Interviewer: What is the target?

Designer: An epimerase from Bacillota, possibly just one domain. The site is a loop and the helices on either side. All structures and outcomes here are computed, with no affinity measurements behind them.

Interviewer: The target sequence is: MDNYLEEFGKIFIKEVRDRTIDVFDRKTQGLMKSKESQLLFERVNKLNDEQKSLISDIIPQIVDLSIHNMLCLFEEHDEFQIIVGGENIADISDGLSGELYTSDGWIEKFSEQRY

The starting antibody Fv is: VH: EVQLVESGGGLVQPGGSLRLSCAASGFTYDDYGSHWVRQAPGKGLEWVASIFTDSGVISYADSVKGRFTISADTSKNTAYLQMNSLRAEDTAVYYCARDDPDYYDPFEDTYEMVYWGQGTLVTVSS VL: DIQMTQSPSSLSASVGDRVTITCRASQSIYRSLAWYQQKPGKAPKLLIYSASSLASGVPSRFSGSRSGTDFTLTISSLQPEDFATYYCQQDGYIYSTFGQGTKVEIK

Co-folded model of the target and the binder:
């Protein structure tokens, strides 16, 4: 009802954050079809477990920095708007980029991927 | 123009073998995948096997693993399906299909079966 | 294994009707779904790829959409040449899965 911010956050985390992490996990696990993805897998597969764990840890950090920067863009540039239910979510929020990571933020609430 | 022609279908007894061929023309061999899809009489489509010759990825449906082998000869621009230990349930029209590189999504690693042959009938019956 | 459950199995409609066919994936495949049209005695033809993108040469009355694991093919105004069976297909893995098919019959 007045949950447009939470509605957007839930979909955004599942369809962007979780999806992107899944794609890169599949690339590094050899579960992709292209020559380029298999060549990447061959390099990753030669690493020891600690090095593979480091790659696994870095992937969400890059994703989270990228989606944070995207939300800052909409916060700082009112000529670009995300409209949900007729309302600009940047106007509903006290700080759109902060919705990701603050206490009870979107990643903690909605992500099924590692944080 | 891309054309695919299947051959090698026919009548075979249970336990027998057949080799299907899919000859392609009208394209440069640097495509992403070749596929076999079958359709039993009056039934829906069933994916059987895929080969991505550039990457070396090969995959099979569970119903045919250990019995069927997909391969390709790039010099002849031809894909093959070797079918061994055939069963009555393998009776179907077998289509070959090829990806179109213009439909490849490099971010999702998805390919689309754009080019299809006319199909070749395989009948497994006593 | 990914299973694709397609419904209805058949439907009858008149020329000009809006037709909707649905397909559900047993787990998330995001937008890695294609729709095919198959006429009797012919090979399948790609209609929609990436859940919602129209393949080359396909009329704009065809559209695809996704909500989570639910996918929809819509024909906005059914034409006589749209009498066919329609299949969804997941293509997000090294294996592929087709739905059971939906036969569209014109009254």
């Amino acid at each position: 009802m007045d949950n447009y911010l939470e509605e957007f956050g839930k979909i955004f985390i599942k369809e962007v954050r979780d999806r992107t992490i899944d794609v890169f996990d599949r690339k590094t696990q050899g579960l992709m079809k292209s020559k380029e993805s298999q060549l990447l897998f061959e390099r990753v597969n030669k690493l020891n477990d600690e090095q593979k764990s480091l790659i696994s840890d870095i992937i969400p950090q890059i994703v989270d920095l990228s989606i944070h920067n995207m939300l800052c863009l909409f916060e700082e540039h009112d000529e670009f708007q995300i409209i949900v239910g007729g309302e600009n979510i940047a106007d509903i929020s006290d700080g759109l980029s902060g919705e990701l990571y603050t206490s009870d933020g979107w990643i903690e609430k909605f992500s099924e991927q590692r944080y | 123009e891309v054309q695919l022609v299947e051959s090698g279908g026919g009548l075979v007894q249970p336990g027998g073998s057949l080799r299907l061929s899919c000859a392609a023309s009208g394209f440069t061999y640097d495509d992403y995948g070749s596929h076999w899809v079958r359709q039993a009489p009056g039934k829906g489509l069933e994916w059987v096997a895929s080969i991505f010759t550039d990457s070396g990825v090969i995959s099979y449906a569970d119903s045919v693993k250990g019995r069927f082998t997909i391969s390709a000869d790039t010099s002849k621009n031809t894909a093959y399906l070797q079918m061994n230990s055939l069963r009555a349930e393998d009776t179907a029209v077998y289509y070959c299909a090829r990806d179109d590189p213009d439909y490849y999504d490099p971010f999702e690693d998805t390919y689309e079966m754009v080019y299809w042959g006319q199909g070749t009938l395989v009948t497994v019956s006593s | 294994d990914i299973q694709m459950t397609q419904s209805p199995s058949s439907l009858s409609a008149s020329v000009g009707d809006r037709v909707t066919i649905t397909c559900r994936a047993s787990q998330s495949i995001y937008r890695s779904l294609a729709w095919y049209q198959q006429k009797p005695g012919k090979a399948p033809k790609l209609l929609i790829y990436s859940a919602s993108s129209l393949a080359s040469g396909v009329p704009s009355r065809f559209s695809g959409s996704r909500s989570g694991t639910d996918f929809t093919l819509t024909i906005s105004s059914l034409q006589p040449e749209d009498f066919a069976t329609y299949y969804c297909q997941q293509d997000g893995y090294i294996y592929s899965t087709f739905g059971q098919g939906t036969k569209v019959e014109i009254k």

How do we name residues?

Designer: Sequentially along each chain, not by an antibody scheme. H: marks the heavy chain, L: the light, and target residues have no prefix. The template is the best design so far.

Interviewer: Would H:S55->E + L:Y30->T outcompete the starting template?

Designer: Plausibly not; they are predicted to be evenly matched. In CDR-H2, serine hydrogen-bonds to the K33 backbone and touches S34, K35 and Q38, while glutamate keeps only K35. In CDR-L1, threonine rests on R19 as tyrosine does. A new backbone bond between L:I94 and L31 may offset the losses.

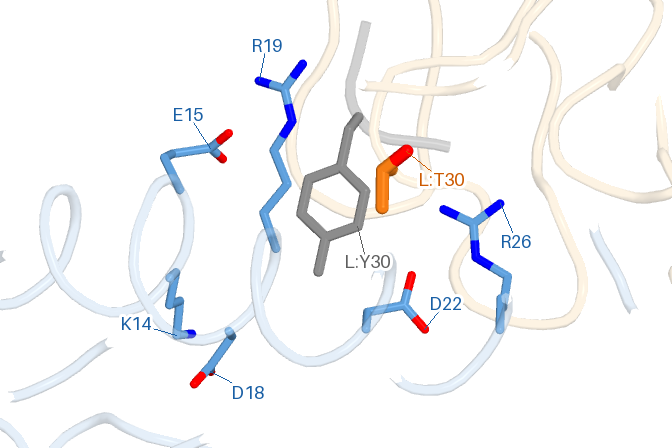
L:Y30->T near R19 and D22, with the old side chain gray, the new one orange and target residues blue. Only one of the repeated predictions is pictured each time, with dashes for its possible hydrogen bonds; the discussion ignores those that don't recur across predictions.

Interviewer: How does predicted affinity change with H:F52->L + L:Y30->R?

Designer: It falls sharply. Leucine in CDR-H2 still lies against K33. Arginine touches R19 and V23 but brings its positive charge near R26. Repulsion is a likely cause, though losing the H:F52 ring could contribute.

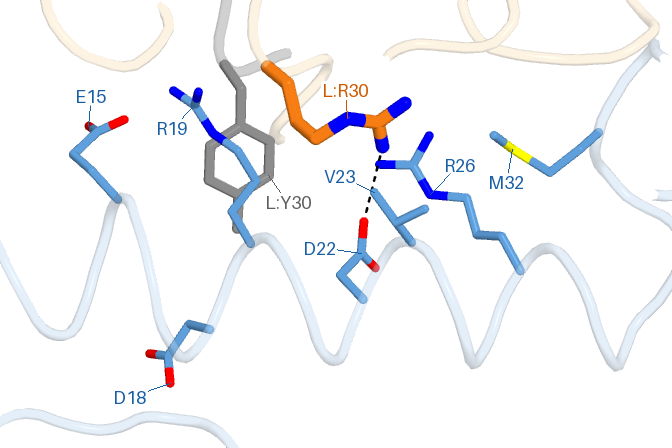
L:Y30->R with R19, V23 and R26.

Interviewer: Is L:Y93->D a downgrade?

Designer: No, the prediction is essentially a lateral move. This CDR-L3 residue bonds to K33 through its own backbone, which aspartate does too, so the ring seems dispensable.

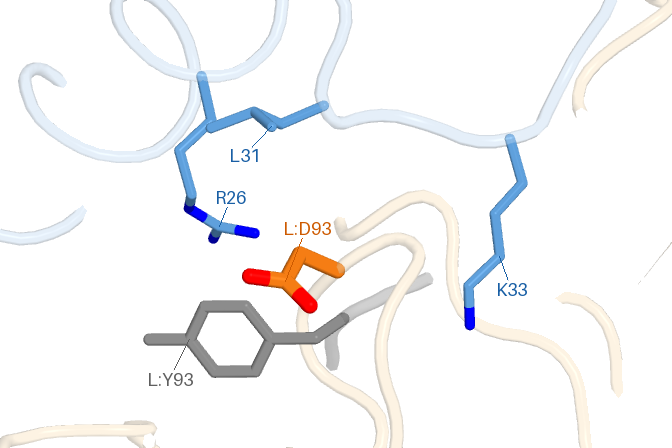
L:Y93->D with R26, L31 and K33.

Interviewer: Should H:S55->E + L:Y30->K go into affinity maturation?

Designer: No; it is predicted to undermine binding badly. No reliable pose emerges, so the new contacts are unknown. The evenly matched first mutant differs only in having threonine at L:30, which implicates lysine, perhaps repelled by R19 and R26.

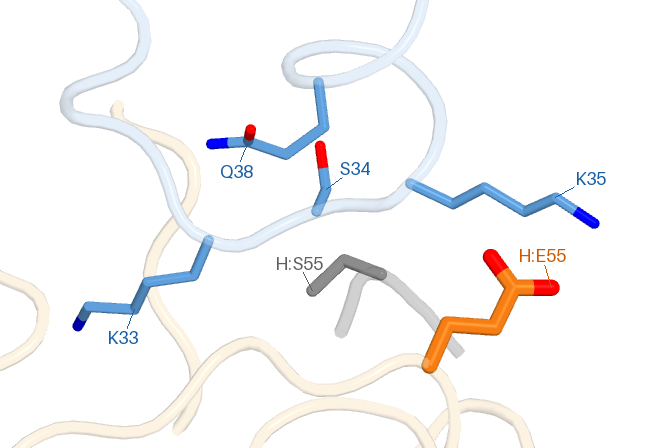
H:S55->E laid onto the template's pose, near K33, S34, K35 and Q38.

Interviewer: Would H:D109->I + L:D91->Y beat the template?

Designer: No, it is expected to lose. In CDR-H3, aspartate hydrogen-bonds to S34 and to the backbone of K33 and S34. Isoleucine has no polar tip and merely leans on M32 and K33. Tyrosine in CDR-L3 keeps the backbone bond to K33, but the pose shifts and H:E108 loses its salt bridge with R19. Either substitution could be responsible.

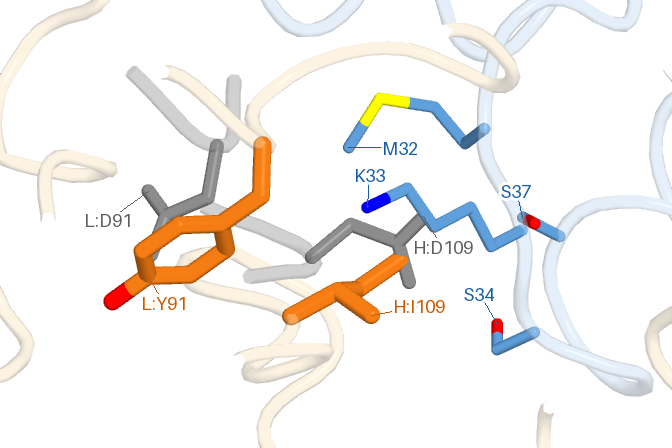
H:D109->I + L:D91->Y with M32, K33, S34 and S37.

Interviewer: What happens with H:F52->W + L:Y93->T?

Designer: Predicted affinity rises, and this becomes the template. Tryptophan offers K33 a broader ring, while threonine trades the backbone bond to K33 for contact with L31. H:D109 also gains a hydrogen bond to S37. The pair shares the credit.

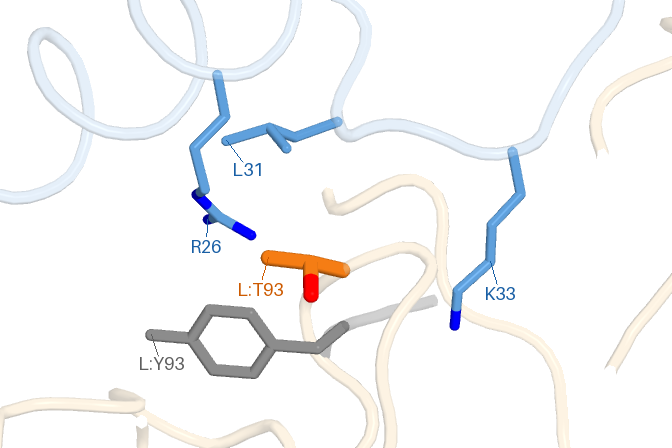
L:Y93->T with R26, L31 and K33.

Interviewer: Is H:E108->Q + L:D91->Q a step down?

Designer: No, it is modelled as a sideways move, so the template stays. At H:108, in CDR-H3, a hydrogen bond to R19 replaces the salt bridge, and L:Q91 keeps the backbone bond to K33. Neither charge looks essential here.

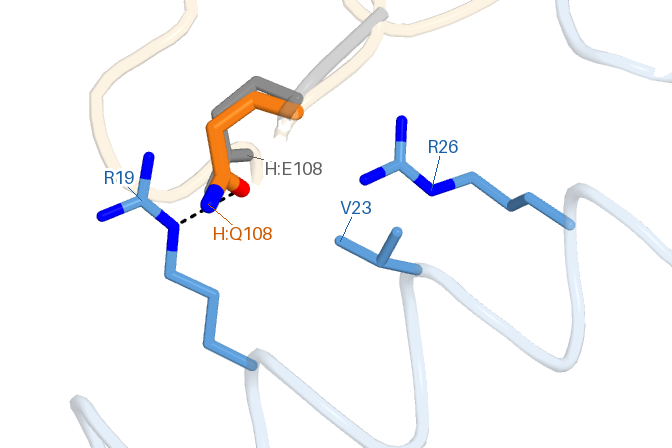
H:E108->Q with R19, V23 and R26.

Interviewer: Does H:D109->V + L:T93->Y belong in the maturation round?

Designer: No; it is predicted to weaken binding. Valine still touches M32 and S34 but forfeits the hydrogen bonds to K33, S34 and S37. Tyrosine leaves L31 for R26 and regains the K33 backbone bond. Both mutants with a hydrophobic H:109 lose, suggesting a need for polarity, although each carries a second substitution.

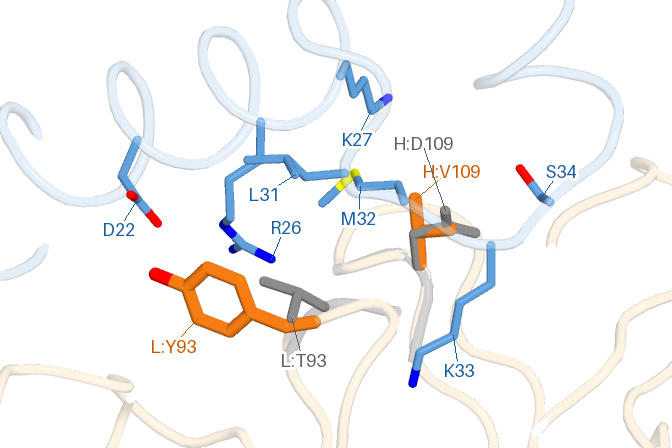
H:D109->V + L:T93->Y with R26, L31, M32, K33 and S34.

Interviewer: Would H:S55->D + L:G92->F outcompete the template?

Designer: No, the prediction has it losing. Aspartate bonds to the backbone of K35 instead of K33 and lets go of S34. Phenylalanine in CDR-L3 keeps glycine's backbone bond to R26 and adds packing there. H:D109 loses its bond to S37, so the pair may disturb the hold on the loop.

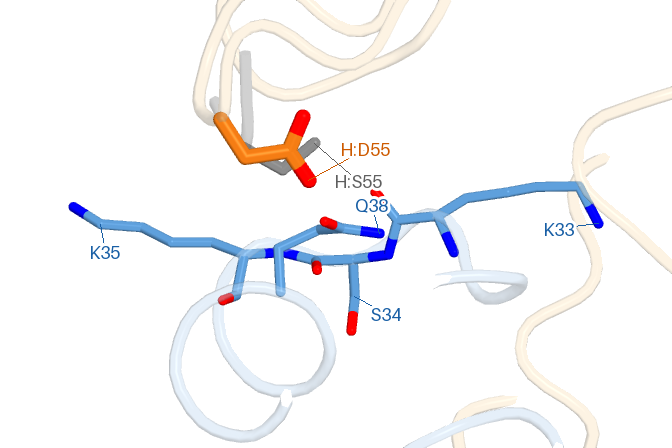
H:S55->D with K33, S34, K35 and Q38.

Interviewer: Describe the effect of L:R31->S.

Designer: Predicted affinity rises, giving a new template. The CDR-L1 arginine sits close to R19, positive against positive, whereas serine only grazes it. Neighboring L:Y30 swaps hydrogen bonds to the D18 and R19 backbone for one to D22. This substitution earns the credit alone, probably by relieving repulsion.

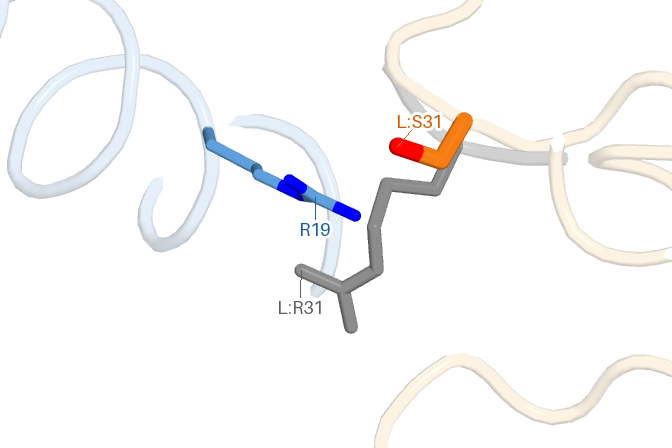
L:R31->S beside R19.

Interviewer: Should we consider H:Y111->N a downgrade?

Designer: No, computed binding is about level. The CDR-H3 tyrosine lies against K33, which asparagine hardly reaches, and H:D109 loses hydrogen bonds to S34 and S37. The contacts don't explain why this costs so little.

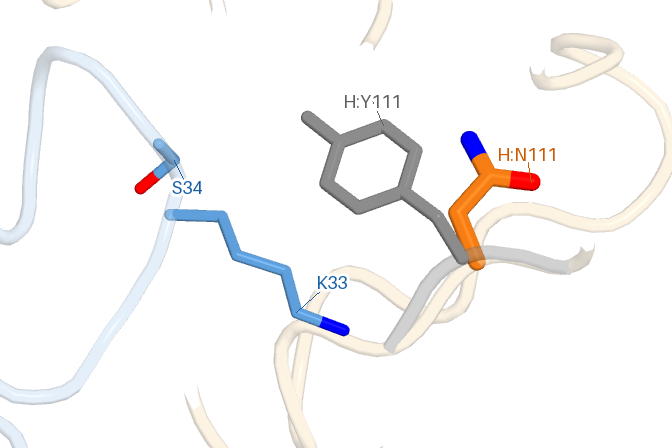
H:Y111->N with K33 and S34.

Interviewer: Should H:E108->L + L:G92->A go forward?

Designer: It is optional; predicted binding seems unaffected, so the template stands. Leucine gives up the R19 salt bridge and only brushes the target. Alanine loses the backbone bond to R26, but L:S28 forms one instead, perhaps compensating.

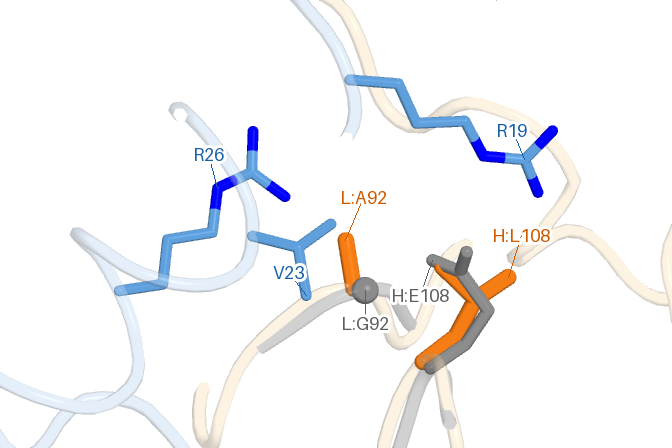
H:E108->L + L:G92->A with R19, V23 and R26.

Interviewer: Would H:D109->E + L:G92->A outdo the template?

Designer: Yes, it is predicted to, and it takes over. Glutamate, one carbon longer, keeps the hydrogen bonds to K33, S34 and S37 and reaches K27 for a salt bridge. Alanine again cedes the R26 bond to L:S28, and L:D91 gains a salt bridge with K33. Alanine's other pairing brings no gain, so glutamate is the likelier driver, though it is never tested alone.

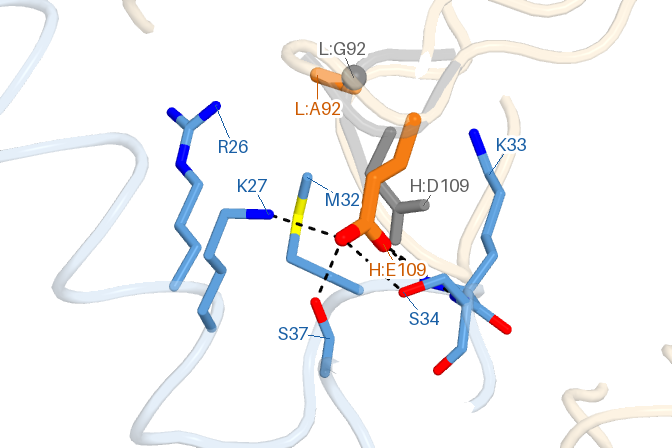
H:D109->E + L:G92->A with R26, K27, K33, S34 and S37.

Interviewer: What does H:D54->E do?

Designer: Predicted affinity holds steady. Either acid rests against K35 from CDR-H2, and the extra length finds no new partner.

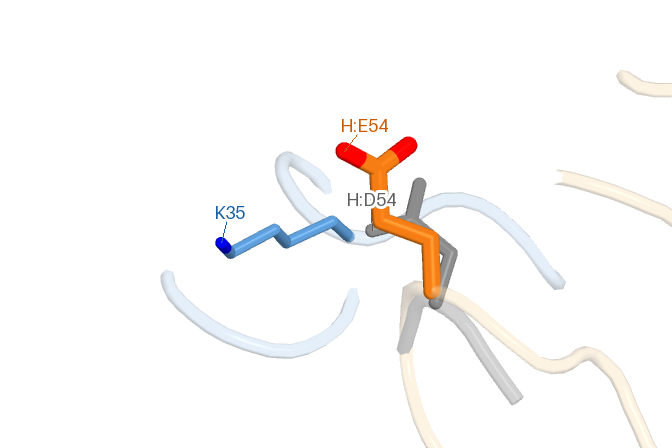
H:D54->E beside K35.

Interviewer: Is L:S52->T + L:Y95->W a downgrade?

Designer: No, it is expected to bind about as well, and the template stays. Neither residue at L:52, in CDR-L2, makes lasting contact. Tryptophan in CDR-L3 settles on L31, which tyrosine only skims, but L:D91 loses its K33 salt bridge, possibly cancelling the benefit.

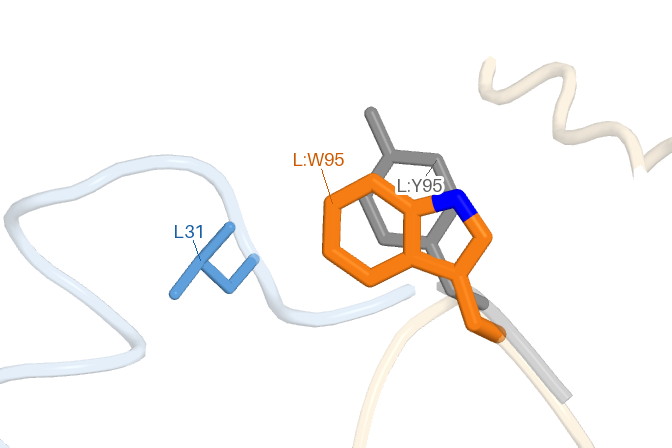
L:Y95->W beside L31.

Interviewer: Which design is best overall?

Designer: The one carrying H:F52->W + H:D109->E + L:R31->S + L:G92->A + L:Y93->T. It has a confidently modelled interface and is predicted to bind far better than the start.

Its sequence is: VH: EVQLVESGGGLVQPGGSLRLSCAASGFTYDDYGSHWVRQAPGKGLEWVASIWTDSGVISYADSVKGRFTISADTSKNTAYLQMNSLRAEDTAVYYCARDDPDYYDPFEETYEMVYWGQGTLVTVSS VL: DIQMTQSPSSLSASVGDRVTITCRASQSIYSSLAWYQQKPGKAPKLLIYSASSLASGVPSRFSGSRSGTDFTLTISSLQPEDFATYYCQQDATIYSTFGQGTKVEIK

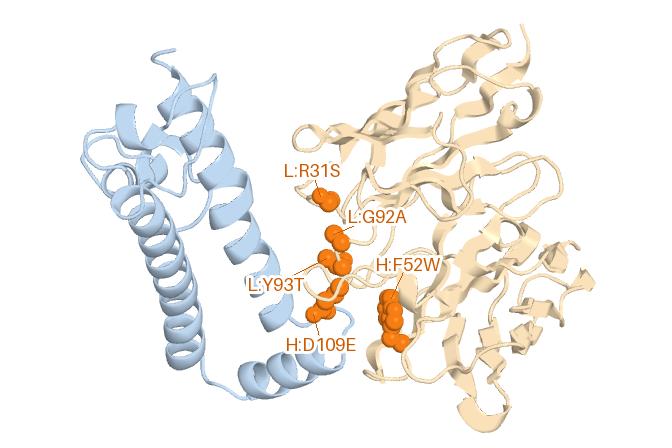
The final complex, with the target pale blue, the binder pale orange and side chains that differ from the start as orange spheres.

Interviewer: So what does this target want from a binder?

Designer: The predictions favor a close hold on the loop around K33. That means an acid at H:109, preferably glutamate, to reach K27 and hydrogen-bond with K33, S34 and S37. It also means an aromatic at H:52 against K33, serine at H:55 bonding to the loop backbone, and L:T93 and L:I94 against L31. Near R19, they favor uncharged side chains, with tyrosine at L:30 and serine at L:31. H:54, H:108 and H:111 appear more forgiving. They argue against positive charge at L:30 or L:31 and, less firmly, against hydrophobic residues at H:109.